# Reading a minibinder interface on a PaREP1 family protein

The starting design is a 70-residue minibinder that lays two helices against a mostly helical face of its target, a PaREP1 family protein from Sulfolobaceae.

Target: MSLSLQPSGMKTLTEIEFADFYFDKAEKEEDLREKAEMLYEVVNLGLKALAEYFGFEEGSRSEIALRLSDILGEWVEDAWNLALSLHYYIYVEGIVDEEYINEAEKRVEEFIKNVKEAIYD

Starting design: MSEEKRRALAALDEIEEPLREAQLRIEEQLEEGEENGPGSVDSEGLAAALKENTELLMEVYAAKRAVRNA

Predicted complex (target, then binder):
């Protein structure tokens, strides 16, 4: 009987675990400005996992998101566009929009599920 | 019926393309503002434009999904 290898040594799987962890923290965050930045970081981690898995590690995050969208679908670009708006509009400029953040939370949760499906089958 | 879906998706693609181009341009300007420091660009205006453009793209993608699934 041979022992199954654990995927624990893969960099991609570690990033997915971190994305899950930070999403759980974001769900509990009461400071909406900080919550938006946490959601942005979750998408950063998921995009990084996709980039590493599919071998698209060159260029800006926006360029990587566009290339991944061409093979995986617009849900990649949709999530990245949302993440950038959370970072610049809400976190950097401090213009808090609770309804937008609540919608973003749902979309980021969906993004994580899609990342896992793309990598794990 | 199928031809109607194809025409609808093509029309949505035509709306999407300039929005994607605008998205990249706004992102580029925001990045330049970060590199060049406060006051180098209208960061609040660019961030608001980014959010508005993002919302429009989300509507386009939702419309495309609705057409595909109809």
């Amino acid at each position: 009987m041979s022992l199954s290898l654990q995927p624990s040594g893969m960099k991609t799987l570690t990033e997915i675990e971190f994305a899950d962890f930070y999403f759980d923290k974001a769900e509990k965050e009461e400071d909406l400005r900080e919550k938006a930045e946490m959601l942005y970081e979750v998408v950063n981690l998921g995009l990084k996992a996709l980039a590493e898995y599919f071998g698209f590690e060159e260029g800006s995050r926006s360029e990587i998101a566009l290339r991944l969208s061409d093979i995986l679908g617009e849900w990649v670009e949709d999530a990245w566009n949302l993440a950038l708006s959370l970072h610049y509009y809400i976190y950097v400029e401090g213009i808090v929009d609770e309804e937008y953040i609540n919608e973003a939370e749902k979309r980021v949760e969906e993004f994580i599920k899609n990342v896992k499906e793309a990598i794990y089958d | 019926m199928s031809e109607e879906k194809r025409r609808a998706l093509a029309a949505l693609d035509e709306i999407e393309e300039p929005l994607r181009e605008a998205q990249l341009r706004i992102e580029e300007q925001l990045e330049e503002g970060e590199e060049n420091g406060p006051g180098s660009v209208d960061s609040e205006g660019l961030a608001a434009a980014l959010k508005e453009n993002t919302e429009l793209l989300m509507e386009v993608y939702a419309a495309k999904r609705a057409v595909r699934n109809a």

Binder helix 1 reaches target E77 through R20 and target Y88 through L30 and E34. Helix 2 runs from target E93 and Y89, across L84 and S85, to the acidic E74 and D78. All structures here are modelled, so every effect on binding is a prediction rather than a measurement. Each trial mutates the best design so far, called the template.

## 1. L50→F

The L50→F variant, modelled with the target, is seemingly a far weaker binder. In helix 2, L50 nestles against target L84, S85 and Y88, whereas the variant cannot be placed reliably. The rigid ring is probably too bulky for this site.

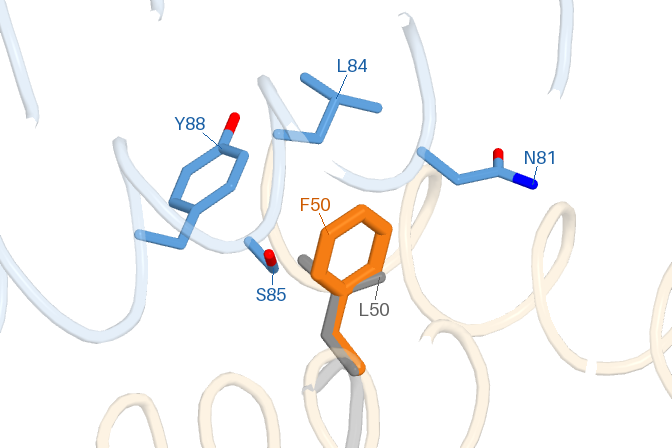
L50→F laid onto the template's pose, with the old side chain gray, the new one orange, and target N81, L84, S85 and Y88 blue. In every panel, a dashed line is a polar contact in that particular model; a bond that most other predictions lack is treated as absent in the text.

## 2. E16→Q

Computationally, the binder carrying E16→Q binds better than the template. E16 in helix 1 holds a negative charge near target E77. Neutral glutamine only grazes target E74 and E77, so relief of repulsion is the likely benefit. Binder R65 also no longer sits near the like-charged target R107. This variant becomes the template.

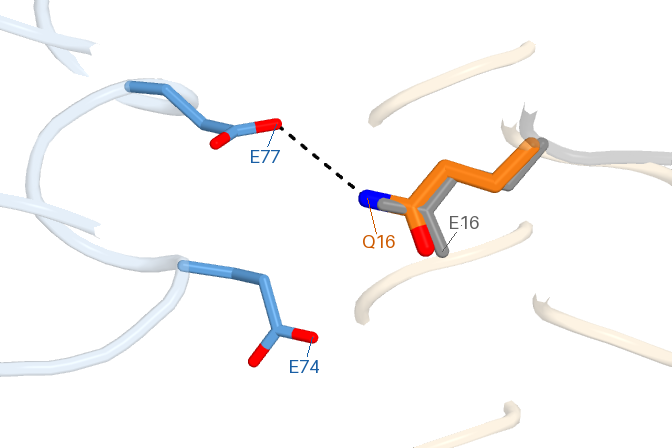
E16→Q beside target E74 and E77.

## 3. E28→Q + A48→I

With E28→Q + A48→I, the binder is predicted to bind more strongly. Position 28 in helix 1 has no lasting target contact in either form. In helix 2, isoleucine keeps alanine's contact with target Y89 and also reaches I95, which binder E44 stops touching. Fuller hydrophobic packing is a plausible cause, though neither mutation is tested alone. Both are carried forward.

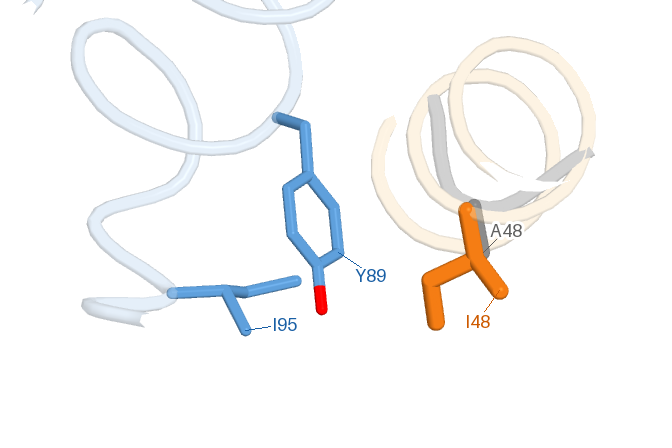
A48→I beside target Y89 and I95.

## 4. R20→L

For R20→L, the model expects binding to fall sharply. R20 in helix 1 forms a salt bridge with target E77. Leucine still touches that glutamate but cannot balance its charge, which probably explains the loss. The template keeps arginine.

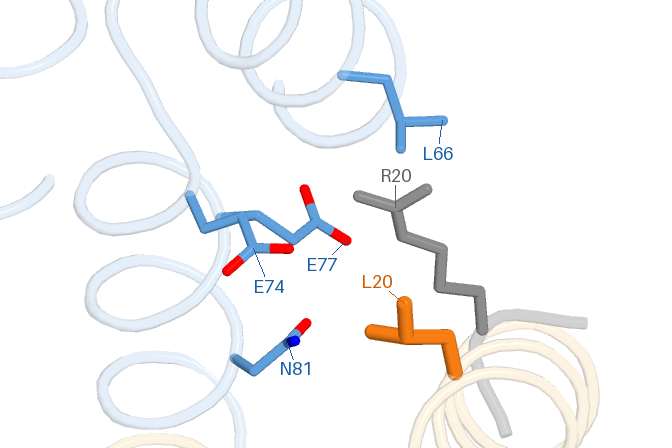
R20→L among target L66, E74, E77 and N81.

## 5. L57→K

The predicted effect of L57→K on binding is detrimental. L57 in helix 2 only brushes target D78 and N81, while lysine gains a salt bridge to target E77 and a hydrogen bond to N81. However, binder L24 leaves target L66, and binder R68 loses its bridge to target E74. These losses may outweigh the new bonds, and the mutation is dropped.

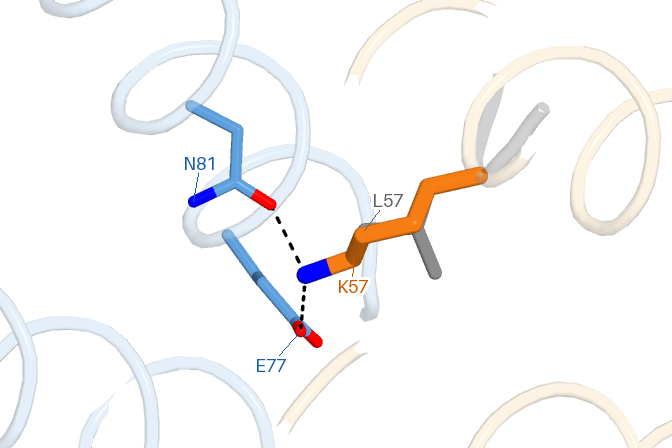
L57→K beside target E77 and N81.

## 6. S43→R + E55→D

Modelled in the complex, S43→R + E55→D appears to be a much weaker binder. In helix 2, position 43 trades a hydrogen bond to target E93 for a salt bridge and contact with V92. The shorter D55 nearly loses hold of target Y100. Among other shifts, binder K51 loses its bridge to target D97, and binder L50 parts from target S85. The helix may be seated less well, but neither mutation can be singled out.

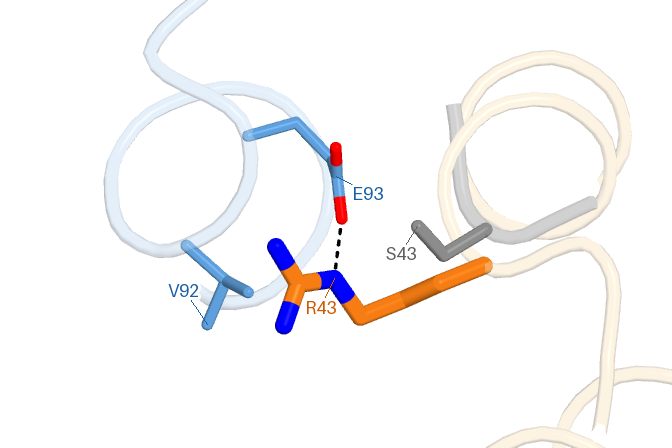
S43→R beside target V92 and E93.

## 7. K51→R

Computationally, the binder carrying K51→R compares unfavorably with the template. K51 in helix 2 lies against target Y89 and Y100 and pairs with D97. Arginine keeps all this and adds a hydrogen bond to Y89, yet binder Q16, I48 and T54 lose their links to target E74, I95 and S85, respectively. Accommodating its broader tip may disturb the surrounding fit.

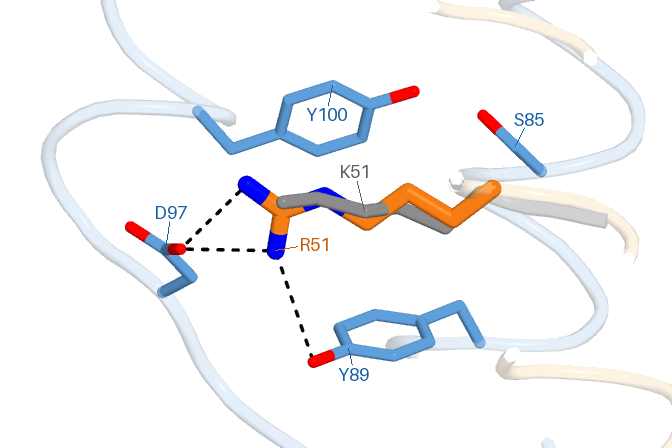
K51→R among target S85, Y89, D97 and Y100.

## 8. Y61→K

If the binder takes Y61→K, it is expected to bind less strongly. In the template, Y61 of helix 2 rests on target E74. Lysine forms salt bridges with target E74 and D78, but binder K64 and R68 both lose contact with E74, and binder R65 again nears target R107. The added charge may compete with its positive neighbours for the same acid.

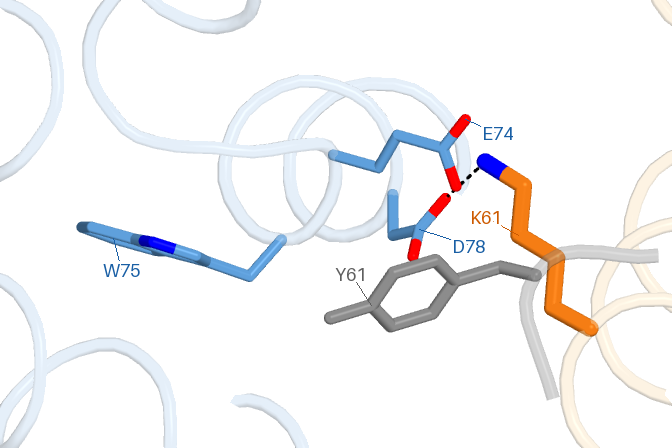
Y61→K beside target E74, W75 and D78.

## 9. L50→E

For L50→E, the model expects a steep fall in binding. Leucine's fit against target L84, S85 and Y88 gives way to an uncertain placement of the binder. Stripping water from a carboxylate to bury it in this largely nonpolar site is presumably too costly.

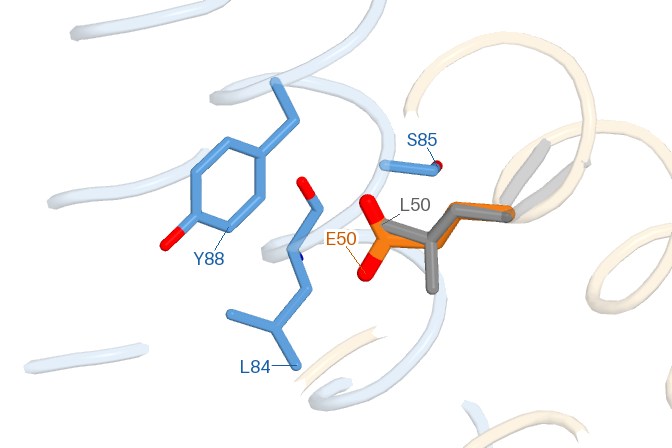
L50→E laid onto the template's pose, with target L84, S85 and Y88.

## 10. Y61→H

The computed effect of Y61→H on binding is favorable. Where tyrosine leans on target E74, histidine meets E74, E77 and D78 and hydrogen bonds to D78. A compact, mostly neutral polar ring may suit these acids without competing with nearby binder charges.

Other contacts shift both ways: binder Q23 gains a hydrogen bond to target N81, binder Q16 loses its bond to target E74, and binder T54 exchanges target S85 for L82. H61 joins the template.

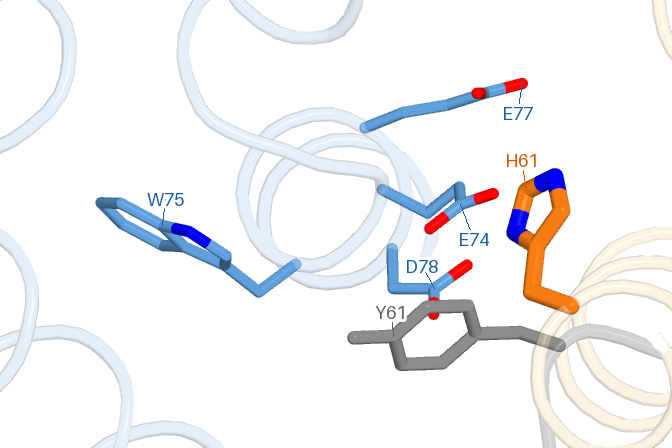
Y61→H among target E74, W75, E77 and D78.

## 11. E34→Q

The E34→Q variant, modelled with the target, seems about as good a binder as the template. E34 in helix 1 both touches and hydrogen bonds to target Y88. Glutamine keeps only the packing, suggesting that the bond adds little. The template retains E34.

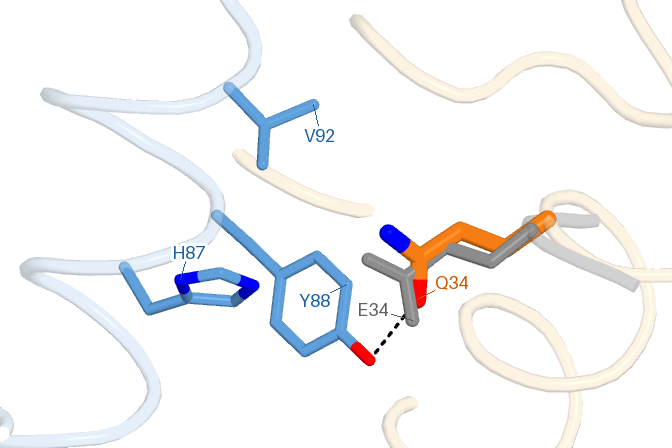
E34→Q beside target H87, Y88 and V92.

## 12. L50→M

Computationally, the binder carrying L50→M binds comparably to the template. Methionine covers target L84, S85 and Y88 as leucine does, although binder Q23 loses its hydrogen bond to target N81. Being nonpolar and flexible, it can probably adapt where phenylalanine cannot. Leucine stays.

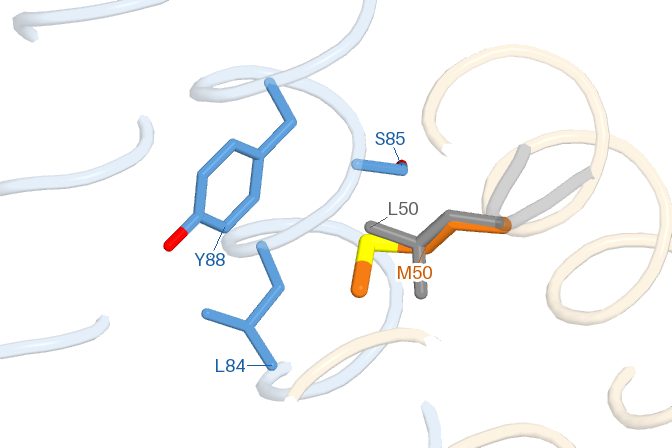
L50→M beside target L84, S85 and Y88.

## 13. E34→W + A47→K

Given E34→W + A47→K, the binder is predicted to bind far less strongly. In the template, E34 meets target Y88, and A47 of helix 2 sits against target Y88 and Y89. The variant has no dependable bound arrangement, so its contacts cannot explain the result. Either larger side chain could crowd these tyrosines.

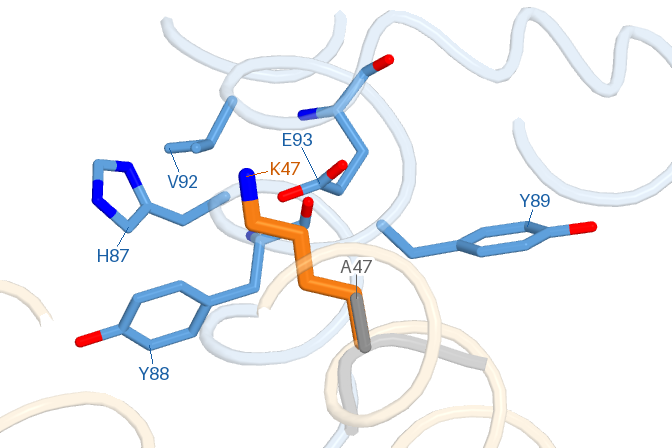
A47→K laid onto the template's pose, with target H87, Y88, Y89, V92 and E93.

## 14. R65→Q

For R65→Q, the model expects binding to hold. R65 in helix 2 only skims target E74 and D78, and glutamine makes no persistent contact. A charge that is merely near acids seems to contribute little. The template is unchanged.

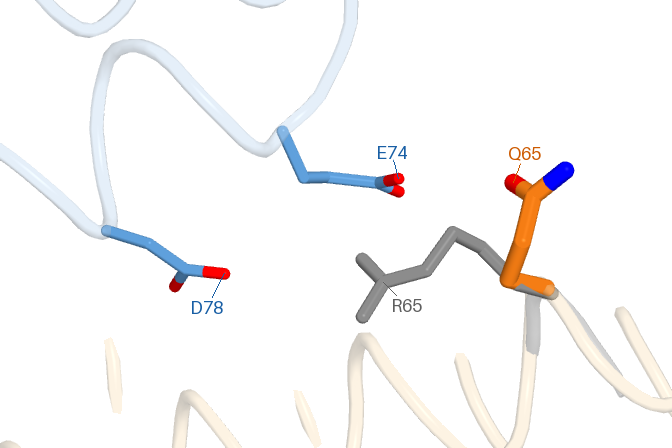
R65→Q near target E74 and D78.

## 15. I48→L + L50→R

The predicted effect of I48→L + L50→R is severely detrimental. In the template, I48 covers target Y89 and I95, and L50 covers target L84, S85 and Y88. The variant cannot be positioned with confidence. A large, charged residue at 50 is the likelier cause, given the earlier trials there, but this pair does not isolate it.

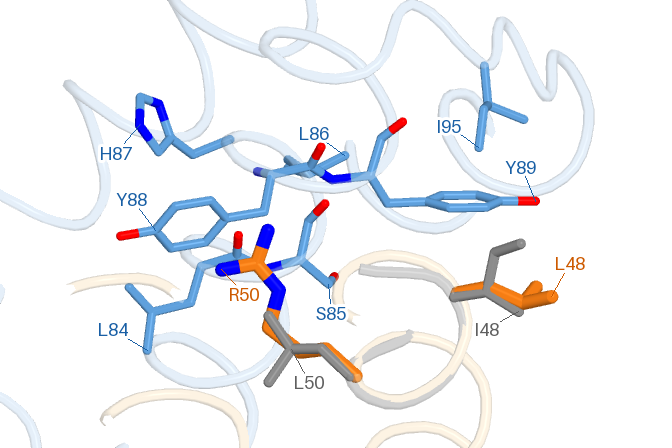
I48→L + L50→R laid onto the template's pose, with target L84 through Y89 and I95.

## 16. E27→M + H61→R

Modelled in the complex, E27→M + H61→R is seemingly a weaker binder. In helix 1, methionine keeps glutamate's contact with target L84 but loses the hydrogen bond to S62. Arginine at 61 forms salt bridges with target E74 and D78 while giving up histidine's contact with E77, and binder R20 and T54 lose some packing. The result echoes lysine at 61, although either mutation could be responsible.

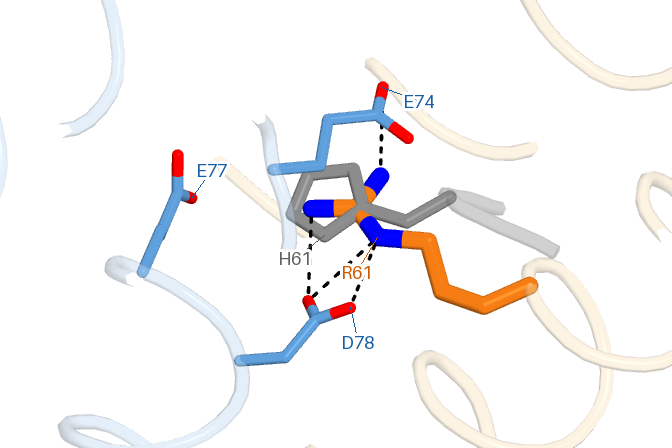
H61→R beside target E74, E77 and D78.

## 17. L50→E

Computationally, the binder carrying L50→E binds far worse than the template, which now includes H61. Once more, no reliable complex emerges when glutamate replaces the leucine facing target L84, S85 and Y88. The gain at position 61 apparently cannot offset a charge here.

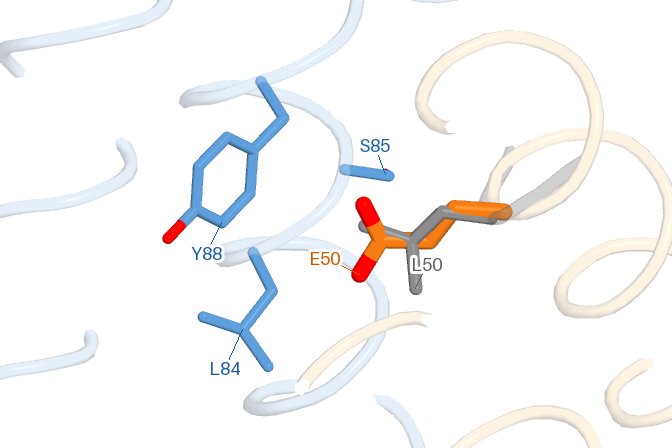
L50→E overlaid on the template's pose beside target L84, S85 and Y88.

## 18. E44→P + R65→E

With E44→P + R65→E, the binder is expected to bind about as strongly as before. Proline replaces a like-charge approach to target E93 with simple packing, and position 65 loses its faint contact with target E74 and D78. Proline is often tolerated near the start of a helix, which may apply here in helix 2. The effects could be small or could cancel, and neither mutation is kept.

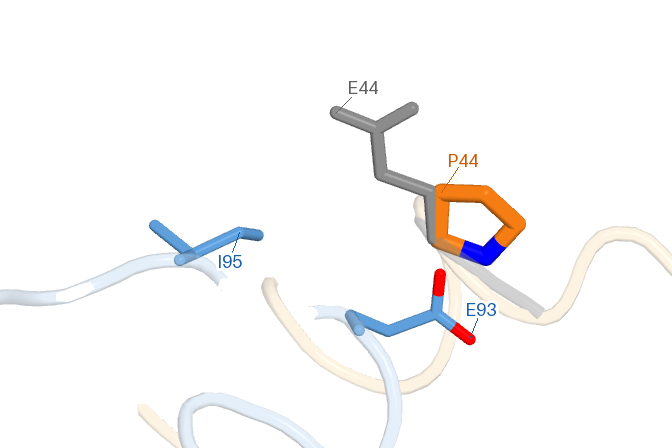
E44→P beside target E93 and I95.

## 19. L24→G + A47→G

For L24→G + A47→G, the model expects binding to stay about level. L24 in helix 1 has only glancing contact with target S62 and L66, which glycine gives up. At 47, glycine loses target Y88 and scarcely reaches Y89. Neither side chain appears essential, but the template keeps both.

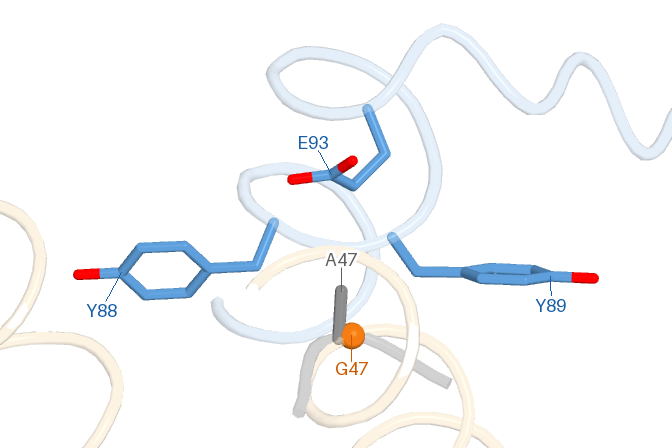
A47→G beside target Y88, Y89 and E93.

## What this target wants from a binder

The best design is the template from trial 10, carrying E16→Q + E28→Q + A48→I + Y61→H. It is predicted to bind far better than the start, with a confidently modelled interface.

Final design: MSEEKRRALAALDEIQEPLREAQLRIEQQLEEGEENGPGSVDSEGLAIALKENTELLMEVHAAKRAVRNA

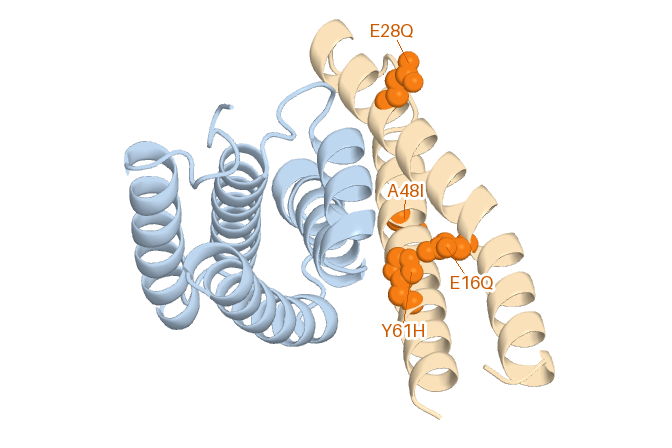
The final complex, with the target pale blue, the binder pale orange, and side chains that differ from the start shown as orange spheres.

At the centre, the predictions favor leucine or methionine at binder position 50, against target L84, S85 and Y88. Beside it, they favor isoleucine at 48 reaching target Y89 and I95, though that evidence comes from a paired mutation. Lysine is preferred to arginine at binder position 51, where it meets target Y89, Y100 and D97. Small residues are tolerated at binder position 47.

Around target E74, E77 and D78, the predictions favor a particular mix on the binder: arginine at 20 for its salt bridge, neutral glutamine at 16, and histidine at 61. Binder positions 24, 44 and 65 appear more forgiving, as does the hydrogen bond from 34.

The modelled results argue against a bulky ring or a charge at binder position 50, a nonpolar replacement at 20, and lysine at 57 or 61. Several variants gain salt bridges yet are predicted to bind less well, so each new contact has to be weighed against what the rest of the interface loses.